# Reshaping a nanobody against KhpA

The target is the RNA-binding protein KhpA from unclassified Candidatus Dependentiae.

Target sequence: MVEKLLEYLVKQLVTQPESVMVSSVEADGKCTIQVRVAQQDIARVIGSEGRILRSLRTMGGVSGALKNKEIVVEILK

Starting nanobody, numbered sequentially rather than by an antibody scheme: QVQLVESGGRLVQTGGSLRLSCAASGDTSRIDAMGWFRQAPGKEREFVAAISKRYGIRYYADSVAGRFTISRDNAKNTVALQMNSLKPEDTAIYYCAALLDAKDLDNADYWGQGTQVTVSS

Computed backbone of the complex, before any changes:
Amino acid sequence: MVEKLLEYLVKQLVTQPESVMVSSVEADGKCTIQVRVAQQDIARVIGSEGRILRSLRTMGGVSGALKNKEIVVEILK
Amino acid sequence: QVQLVESGGRLVQTGGSLRLSCAASGDTSRIDAMGWFRQAPGKEREFVAAISKRYGIRYYADSVAGRFTISRDNAKNTVALQMNSLKPEDTAIYYCAALLDAKDLDNADYWGQGTQVTVSS
């Protein structure tokens, strides 16, 4: 659920929305949200981190939805 | 002004592990992200990993994802790169970098002097 909201928000910010993929990986009690973006969009995503996270909290109505979750961004060549 | 000092580069065997460290000093309050680039002989400098200062989001090149982990030590204004499952292709000079405005990861605002990592077969 949080993954789809994050995917939607990132797609609104980037120039290559088709390259955006969001998934989660859970191993050994650790949850990592993986975000994949095209190289040309990475600086835009870094610069918008605060806006993205605030929007997730507002749209999701769950302030704890991101607690104990690690967000990792993979840069596609 | 920001000064960056790397440490930890050395010779290791294929499959081995190594931890690089970078300390930032000076006016660090405006840094948006810190990270690592590398340059192998005869190749262009390439992005390896970065961590954003405010939210701690981690960024990795495809070639190192899953093998390298970037982390931050808030008490010392340091970032570290844990490199596991090293391959000869990881041989390069590793540069610490700091970005004041995250417009372009390939054009960092400040660079360290570099630390050599060599991975032998």
């Amino acid at each position: 659920m949080v993954e789809k909201l994050l995917e939607y928000l990132v797609k609104q910010l980037v120039t290559q929305p088709e390259s955006v993929m969001v998934s989660s990986v859970e191993a050994d009690g650790k949850c990592t949200i993986q975000v994949r973006v095209a190289q040309q969009d990475i600086a835009r995503v870094i610069g918008s981190e605060g806006r993205i996270l605030r929007s997730l909290r507002t749209m999701g109505g769950v302030s704890g939805a991101l607690k104990n979750k690690e967000i990792v961004v993979e840069i596609l060549k | 002004q920001v000064q960056l000092v790397e440490s930890g580069g050395r010779l290791v065997q294929t499959g081995g592990s190594l931890r690089l460290s970078c300390a930032a000093s000076g006016d660090t309050s405006r840094i948006d992200a810190m990270g690592w680039f590398r340059q192998a002989p005869g190749k262009e400098r390439e992005f390896v990993a970065a961590i954003s200062k405010r939210y701690g989001i981690r960024y990795y090149a495809d070639s190192v994802a899953g093998r390298f982990t970037i982390s931050r030590d808030n008490a010392k204004n340091t970032v570290a790169l844990q490199m596991n499952s090293l391959k000869p292709e990881d041989t390069a000079i590793y540069y610490c970098a700091a970005l004041l405005d995250a417009k372009d990861l390939d054009n960092a605002d400040y660079w360290g002097q570099g630390t050599q990592v060599t991975v032998s077969s």

Every structure and binding effect described here is computed, not measured.

## CDR2 against the target's helix and strand

What does p.Tyr59His do, given that the binder's Tyr59 rests on target Ile42, Ile46 and Val73 and hydrogen-bonds to Glu49? The modelled interface deteriorates sharply relative to the starting design, which serves as the reference until a variant beats it. No reliable binding pose emerges. Histidine is smaller and more polar than tyrosine, so it probably cannot both cover the hydrophobic patch and reach Glu49.

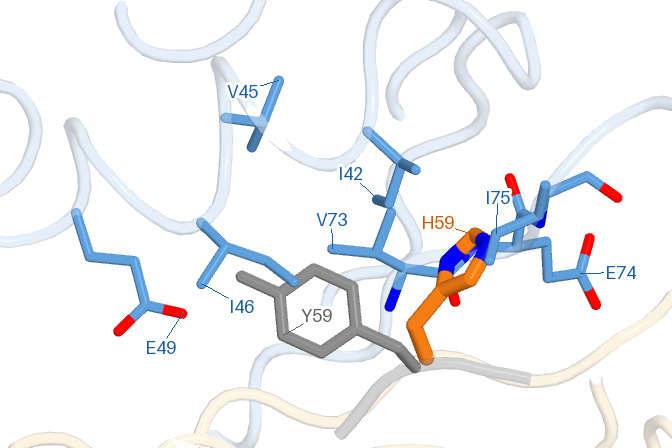
The p.Tyr59His variant laid onto the reference pose, with the old side chain in gray, the new one in orange, and target residues including Ile42, Ile46 and Glu49 in blue. Dashes in these pictures mark polar contacts in a single prediction; the discussion ignores those that don't recur across predictions.

How does p.Tyr59Glu fare in place of the same tyrosine? It underperforms badly in silico, and the binder's placement is uncertain. Glutamate would bring a negative charge onto hydrophobic side chains and close to target Glu49, both likely to be costly.

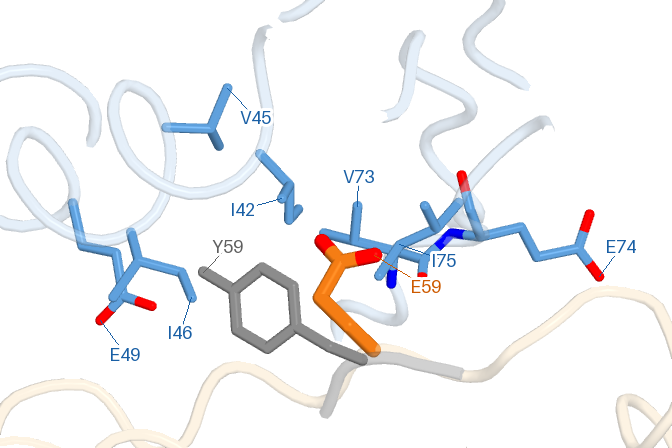
The p.Tyr59Glu variant laid onto the reference pose, near target Ile42, Ile46, Glu49 and Val73.

Next door, binder Arg58 forms a salt bridge with target Glu70 and backbone hydrogen bonds with Ile71 and Val73. What happens when p.Arg58Asp reverses its charge? The replacement is predicted to diminish binding greatly, leaving no trustworthy pose. Repulsion from Glu70 is a plausible cause, and aspartate is also poorly suited to strand pairing.

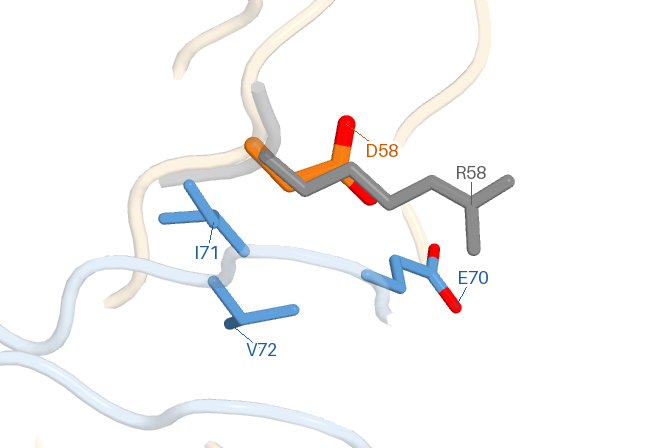
The p.Arg58Asp replacement beside target Glu70, Ile71 and Val72.

Binder Ser52 hydrogen-bonds to target Glu49, so what comes of another polar side chain, p.Ser52Asn? The modelled interface deteriorates severely. There is no dependable pose to inspect, but the longer amide may be unable to reproduce the geometry of a short hydroxyl side chain.

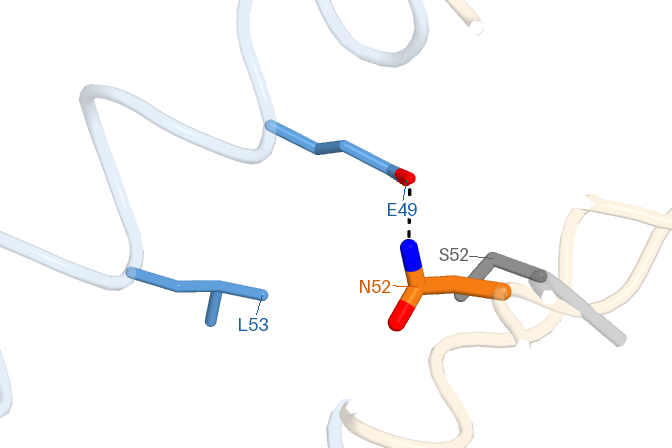
The p.Ser52Asn replacement with target Glu49 and Leu53.

Binder Tyr55 lies over target Glu49, Gly50 and Leu53, while Lys103 in CDR3 only grazes Ala43. What is the effect of p.Tyr55Gln/p.Lys103Leu? The pair underperforms by a wide margin in silico and cannot be placed with confidence. Losing a flat ring against the helix may be responsible, though the two replacements cannot be judged separately.

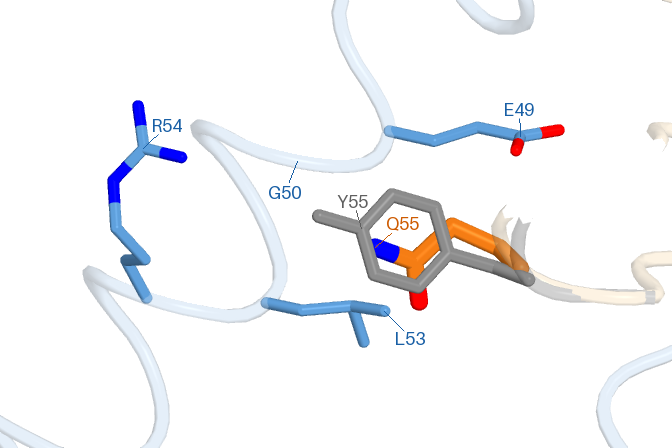
The p.Tyr55Gln replacement laid onto the reference pose, near target Glu49, Gly50, Leu53 and Arg54.

Binder Ile57 touches target Glu49 and Ile71. Does trimming it with p.Ile57Val matter? Predicted binding is essentially unchanged, and the reference stays. Valine keeps the same partners, and binder Arg58 picks up target Val72, so isoleucine's extra carbon seems to contribute little.

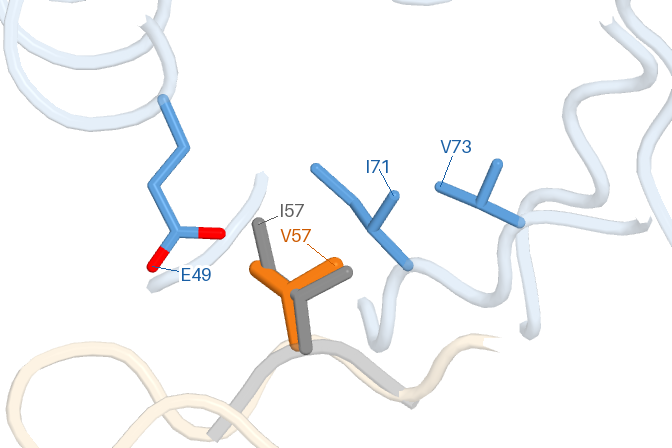
The p.Ile57Val replacement with target Glu49, Ile71 and Val73.

Back at the tyrosine that spans the target's hydrophobic patch and Glu49, what does p.Tyr59Asn bring? It is predicted to diminish binding steeply, with no convincing pose. Asparagine can donate a hydrogen bond, but probably lacks the reach and nonpolar surface this site calls for.

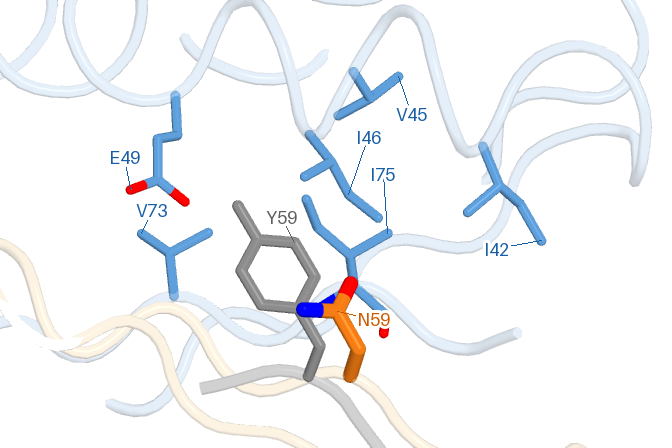
The p.Tyr59Asn replacement among target Ile42, Ile46, Glu49 and Val73.

Like Tyr59, the binder's Ala102 in CDR3 leans on target Ile46. What if both change, in p.Tyr59His/p.Ala102Val? The modelled interface deteriorates drastically and the pose is unresolved. The histidine did as much alone, and the larger valine evidently does not compensate.

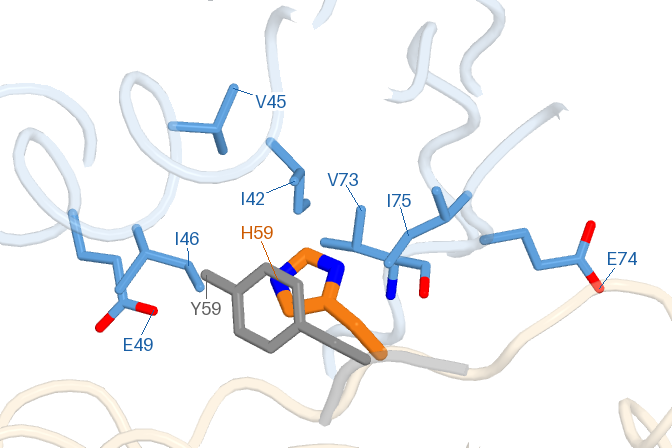
The p.Tyr59His replacement from this pair, laid onto the reference pose near target Ile42, Ile46, Glu49 and Val73.

What about p.Tyr59Val/p.Lys103Phe, which puts hydrophobic residues in place of that tyrosine and of the lysine skimming target Ala43? This variant underperforms heavily in silico, again without a reliable pose. Valine has neither tyrosine's length nor its hydroxyl, a likely explanation, although the phenylalanine could also play a part.

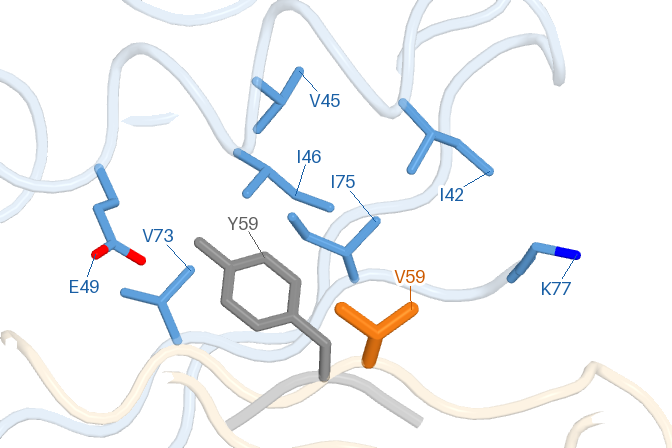
The p.Tyr59Val replacement with target Ile42, Ile46, Glu49 and Val73.

Binder Ile57 still sits against target Glu49 and Ile71. How does enlarging it with p.Ile57Phe turn out? The modelled interface improves, and this variant becomes the reference. Phenylalanine keeps those partners and also reaches target Leu53, suggesting that the ring fills hydrophobic space between helix and strand that isoleucine and valine leave open.

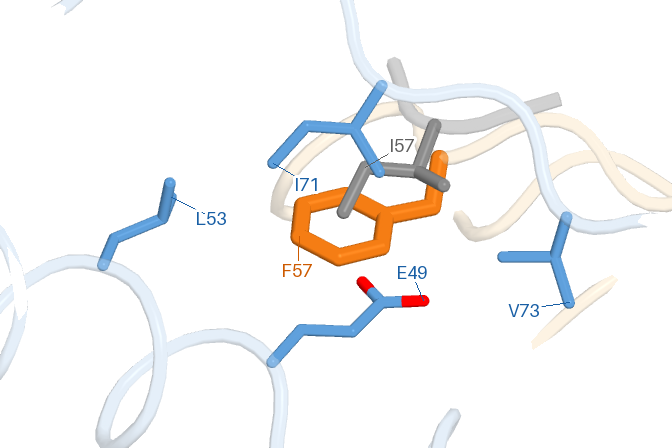
The p.Ile57Phe replacement with target Glu49, Leu53, Ile71 and Val73.

With Phe57 in place, what follows when p.Tyr55Lys replaces the ring lying on target Glu49, Gly50 and Leu53? Binding is predicted to diminish markedly. Of those contacts, lysine retains only Leu53, and it sits near the target's Arg57. Lost packing and repulsion between positive charges probably both contribute.

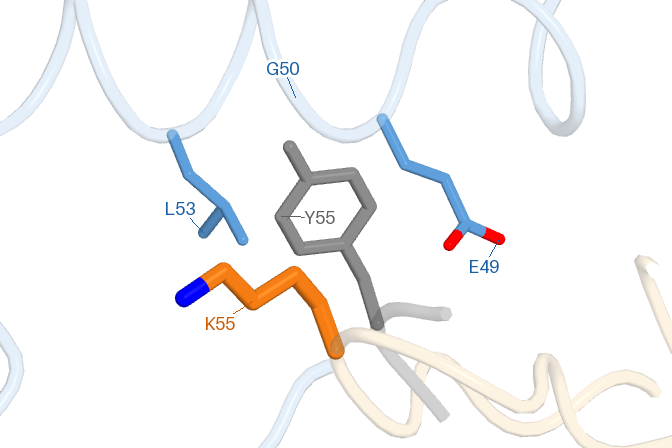
The p.Tyr55Lys replacement with target Glu49, Gly50 and Leu53.

## CDR3 and CDR2 along the helical face

In the binder's CDR3, Ala102 contacts target Ile46 and Leu105 contacts Ile42. What does p.Ala102Asn/p.Leu105Ile change? In silico it performs about as well as the reference, and it is not carried forward. Asn102 rests on target Gly47 instead, while Ile105 stays on Ile42, hinting that this loop has some latitude.

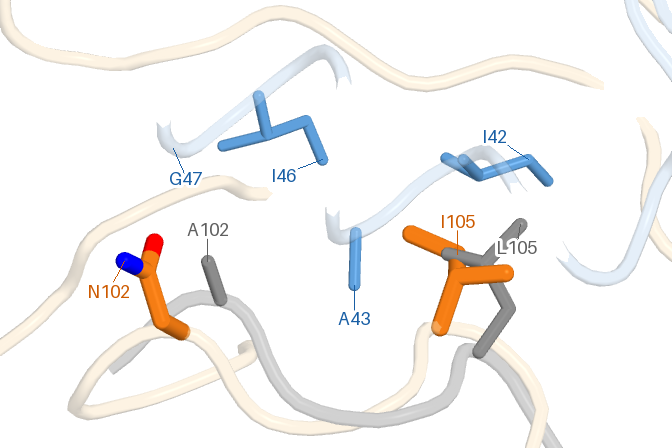
The p.Ala102Asn/p.Leu105Ile replacements with target Ile42, Ala43, Ile46 and Gly47.

Binder Phe57 covers target Glu49, Leu53 and Ile71, and Leu105 still meets Ile42. What happens when p.Phe57Gly/p.Leu105Val shrinks both? The modelled interface deteriorates greatly, with no well-defined pose. Glycine removes the ring's packing and loosens the backbone beside the paired strand, which may explain the result, but the valine's share is unknown.

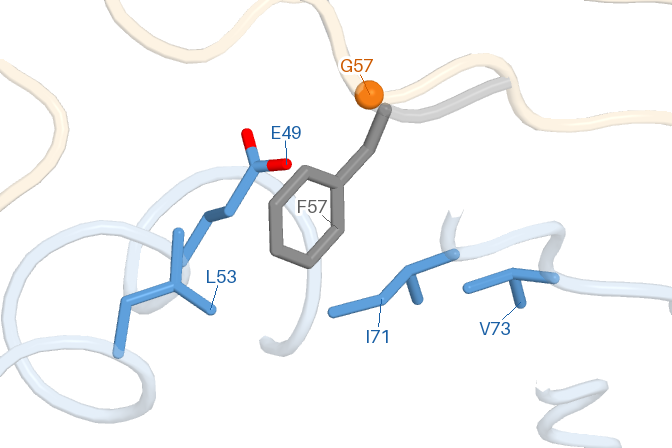
The p.Phe57Gly replacement with target Glu49, Leu53, Ile71 and Val73.

Binder Asp106 makes only glancing contact with target Gln39. Does p.Asp106Tyr make a difference? It is predicted to boost binding and joins Phe57 in the reference. Tyrosine settles against Gln39, and binder Lys103 gains contact with target Ile46 and Gly47 while Leu105 leaves Ile42. The benefit may come from the ring itself, from the loop's altered seating, or from both.

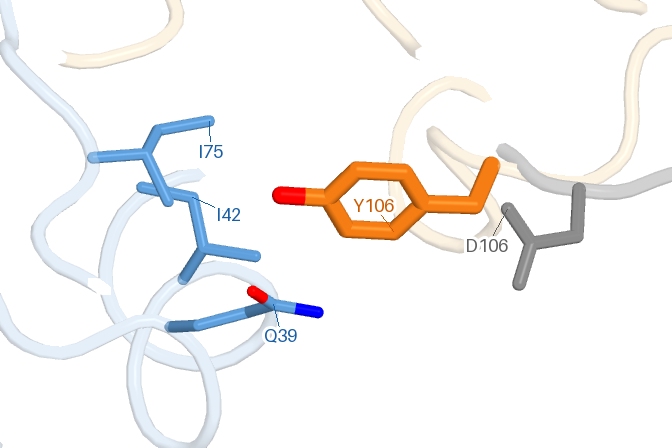
The p.Asp106Tyr replacement, with the old binder laid onto the new pose, near target Gln39, Ile42 and Ile75.

Binder Ser52 offers its hydroxyl to target Glu49, whereas Ala108 in CDR3 has no consistent contact with the target. Where does p.Ser52Thr/p.Ala108Pro lead? It outperforms the reference in silico, and both replacements are kept. Threonine preserves the hydrogen bond and adds packing against Glu49, while proline stays off the interface.

Other contacts shift too. Binder Phe57 trades target Ile71 for Val73 and Ile75, and Arg58 gains a backbone hydrogen bond to Ile75. Binder Phe47 and Tyr55 lose touch with target Ile75 and Leu53, respectively. Threonine's methyl group may tighten the fit and proline may stiffen CDR3, but neither can be credited alone.

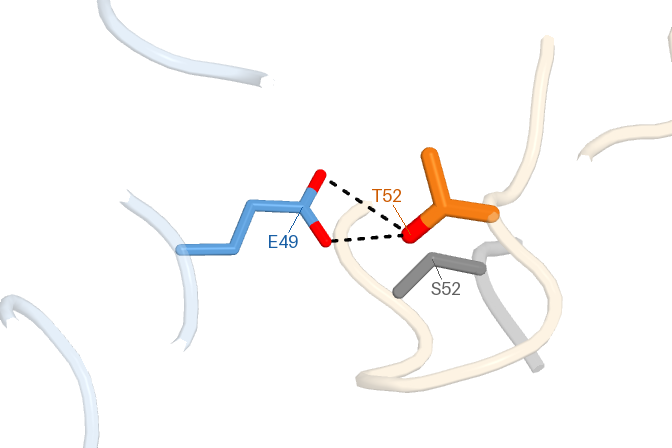
The p.Ser52Thr replacement beside target Glu49.

## The hydrophobic patch and the paired strand

Binder Tyr59 now nestles against target Ile42, Ile46, Glu49 and Ile75, still hydrogen-bonding to Glu49. How does a sizeable aliphatic side chain, p.Tyr59Leu, compare? It underperforms severely in silico. Leucine holds on to Ile42 and Ile46 but loses Glu49 and Ile75, although binder Tyr55 regains target Leu53. Hydrophobicity alone appears insufficient: every replacement tried here fits a need for tyrosine's combination of ring, reach and hydroxyl.

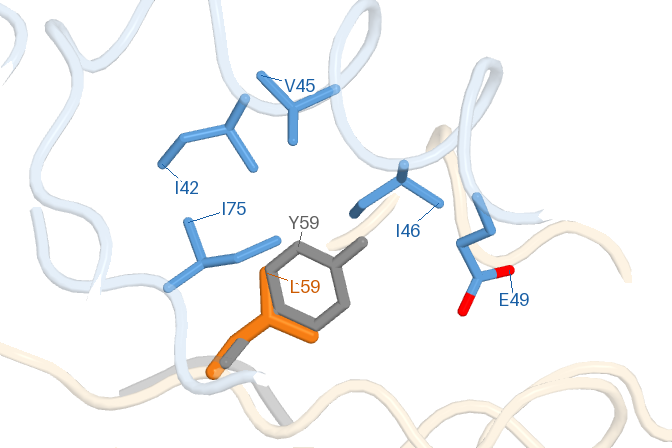
The p.Tyr59Leu replacement among target Ile42, Ile46, Glu49 and Ile75.

In this reference, binder Arg58 lies along target Val72 and Glu74, with its backbone bonded to Val73 and Ile75. What does p.Arg58Val do there? The modelled interface holds roughly steady, and the reference keeps its arginine. Valine gives up Val72 but retains the backbone hydrogen bonds and the Glu74 contact. In this pose the backbone seems to matter more than the positive charge. Unlike the aspartate tried on the starting design, valine suits a strand and brings no negative charge toward the target's glutamates.

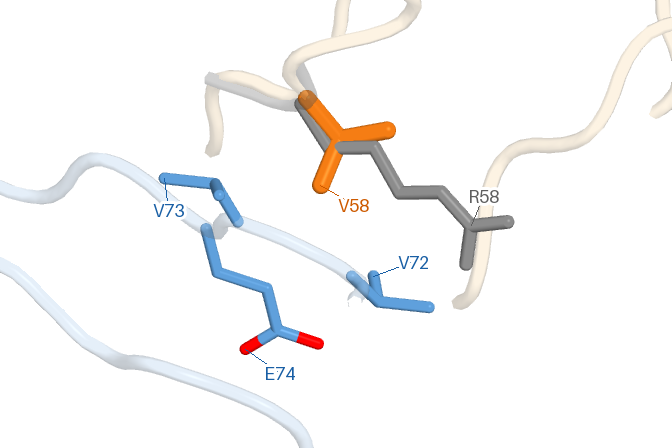
The p.Arg58Val replacement with target Val72, Val73 and Glu74.

## The interface as a whole

The best design carries p.Ser52Thr/p.Ile57Phe/p.Asp106Tyr/p.Ala108Pro. It far outperforms the starting nanobody in silico, and its interface is predicted with confidence.

Its sequence is: QVQLVESGGRLVQTGGSLRLSCAASGDTSRIDAMGWFRQAPGKEREFVAAITKRYGFRYYADSVAGRFTISRDNAKNTVALQMNSLKPEDTAIYYCAALLDAKDLYNPDYWGQGTQVTVSS

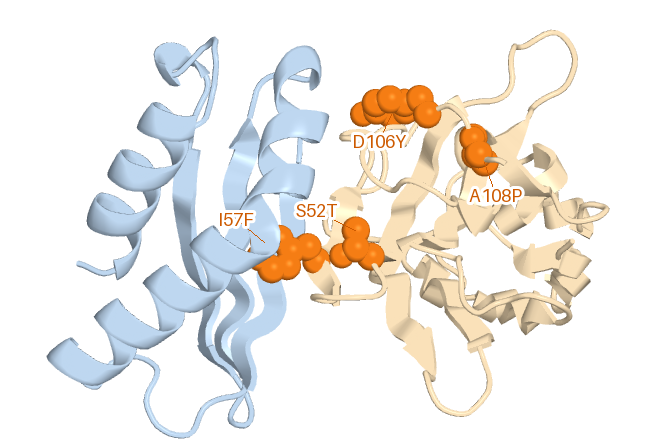
The whole final complex, with the target in pale blue, the binder in pale orange, and side chains that differ from the start as orange spheres.

The predictions favor a binder whose CDR2 pairs with the target's strand while laying aromatic rings on the neighboring helical surface. The backbones of binder Arg58 and framework Tyr60 supply the pairing, along target Val73 and Ile75. Nearby, binder Asp62 forms a salt bridge with target Arg36, and Tyr60 and Ala65 touch Leu76, though no variant tests these framework residues.

Among the binder's side chains, the clearest preference is for tyrosine at 59, covering target Ile42, Ile46 and Ile75 while bonding to Glu49. The models also favor a small hydroxyl residue at 52 for that same glutamate, tyrosine at 55 over target Gly50, and phenylalanine at 57 against target Ile52, Leu53, Val73 and Ile75. Position 58 accepts arginine or valine in the final pose. CDR3 looks more adaptable, with binder Lys103 and Leu105 ending up on target Ile46, and tyrosine preferred to aspartate at 106.

What the predictions disfavor in the binder is a smaller or charged substitute for Tyr59, asparagine at 52, a negative charge at 58 beside the target's acidic strand, and a positive charge at 55 near the target's Arg57. Glycine at binder position 57 is probably best avoided too, although it appears only alongside another replacement.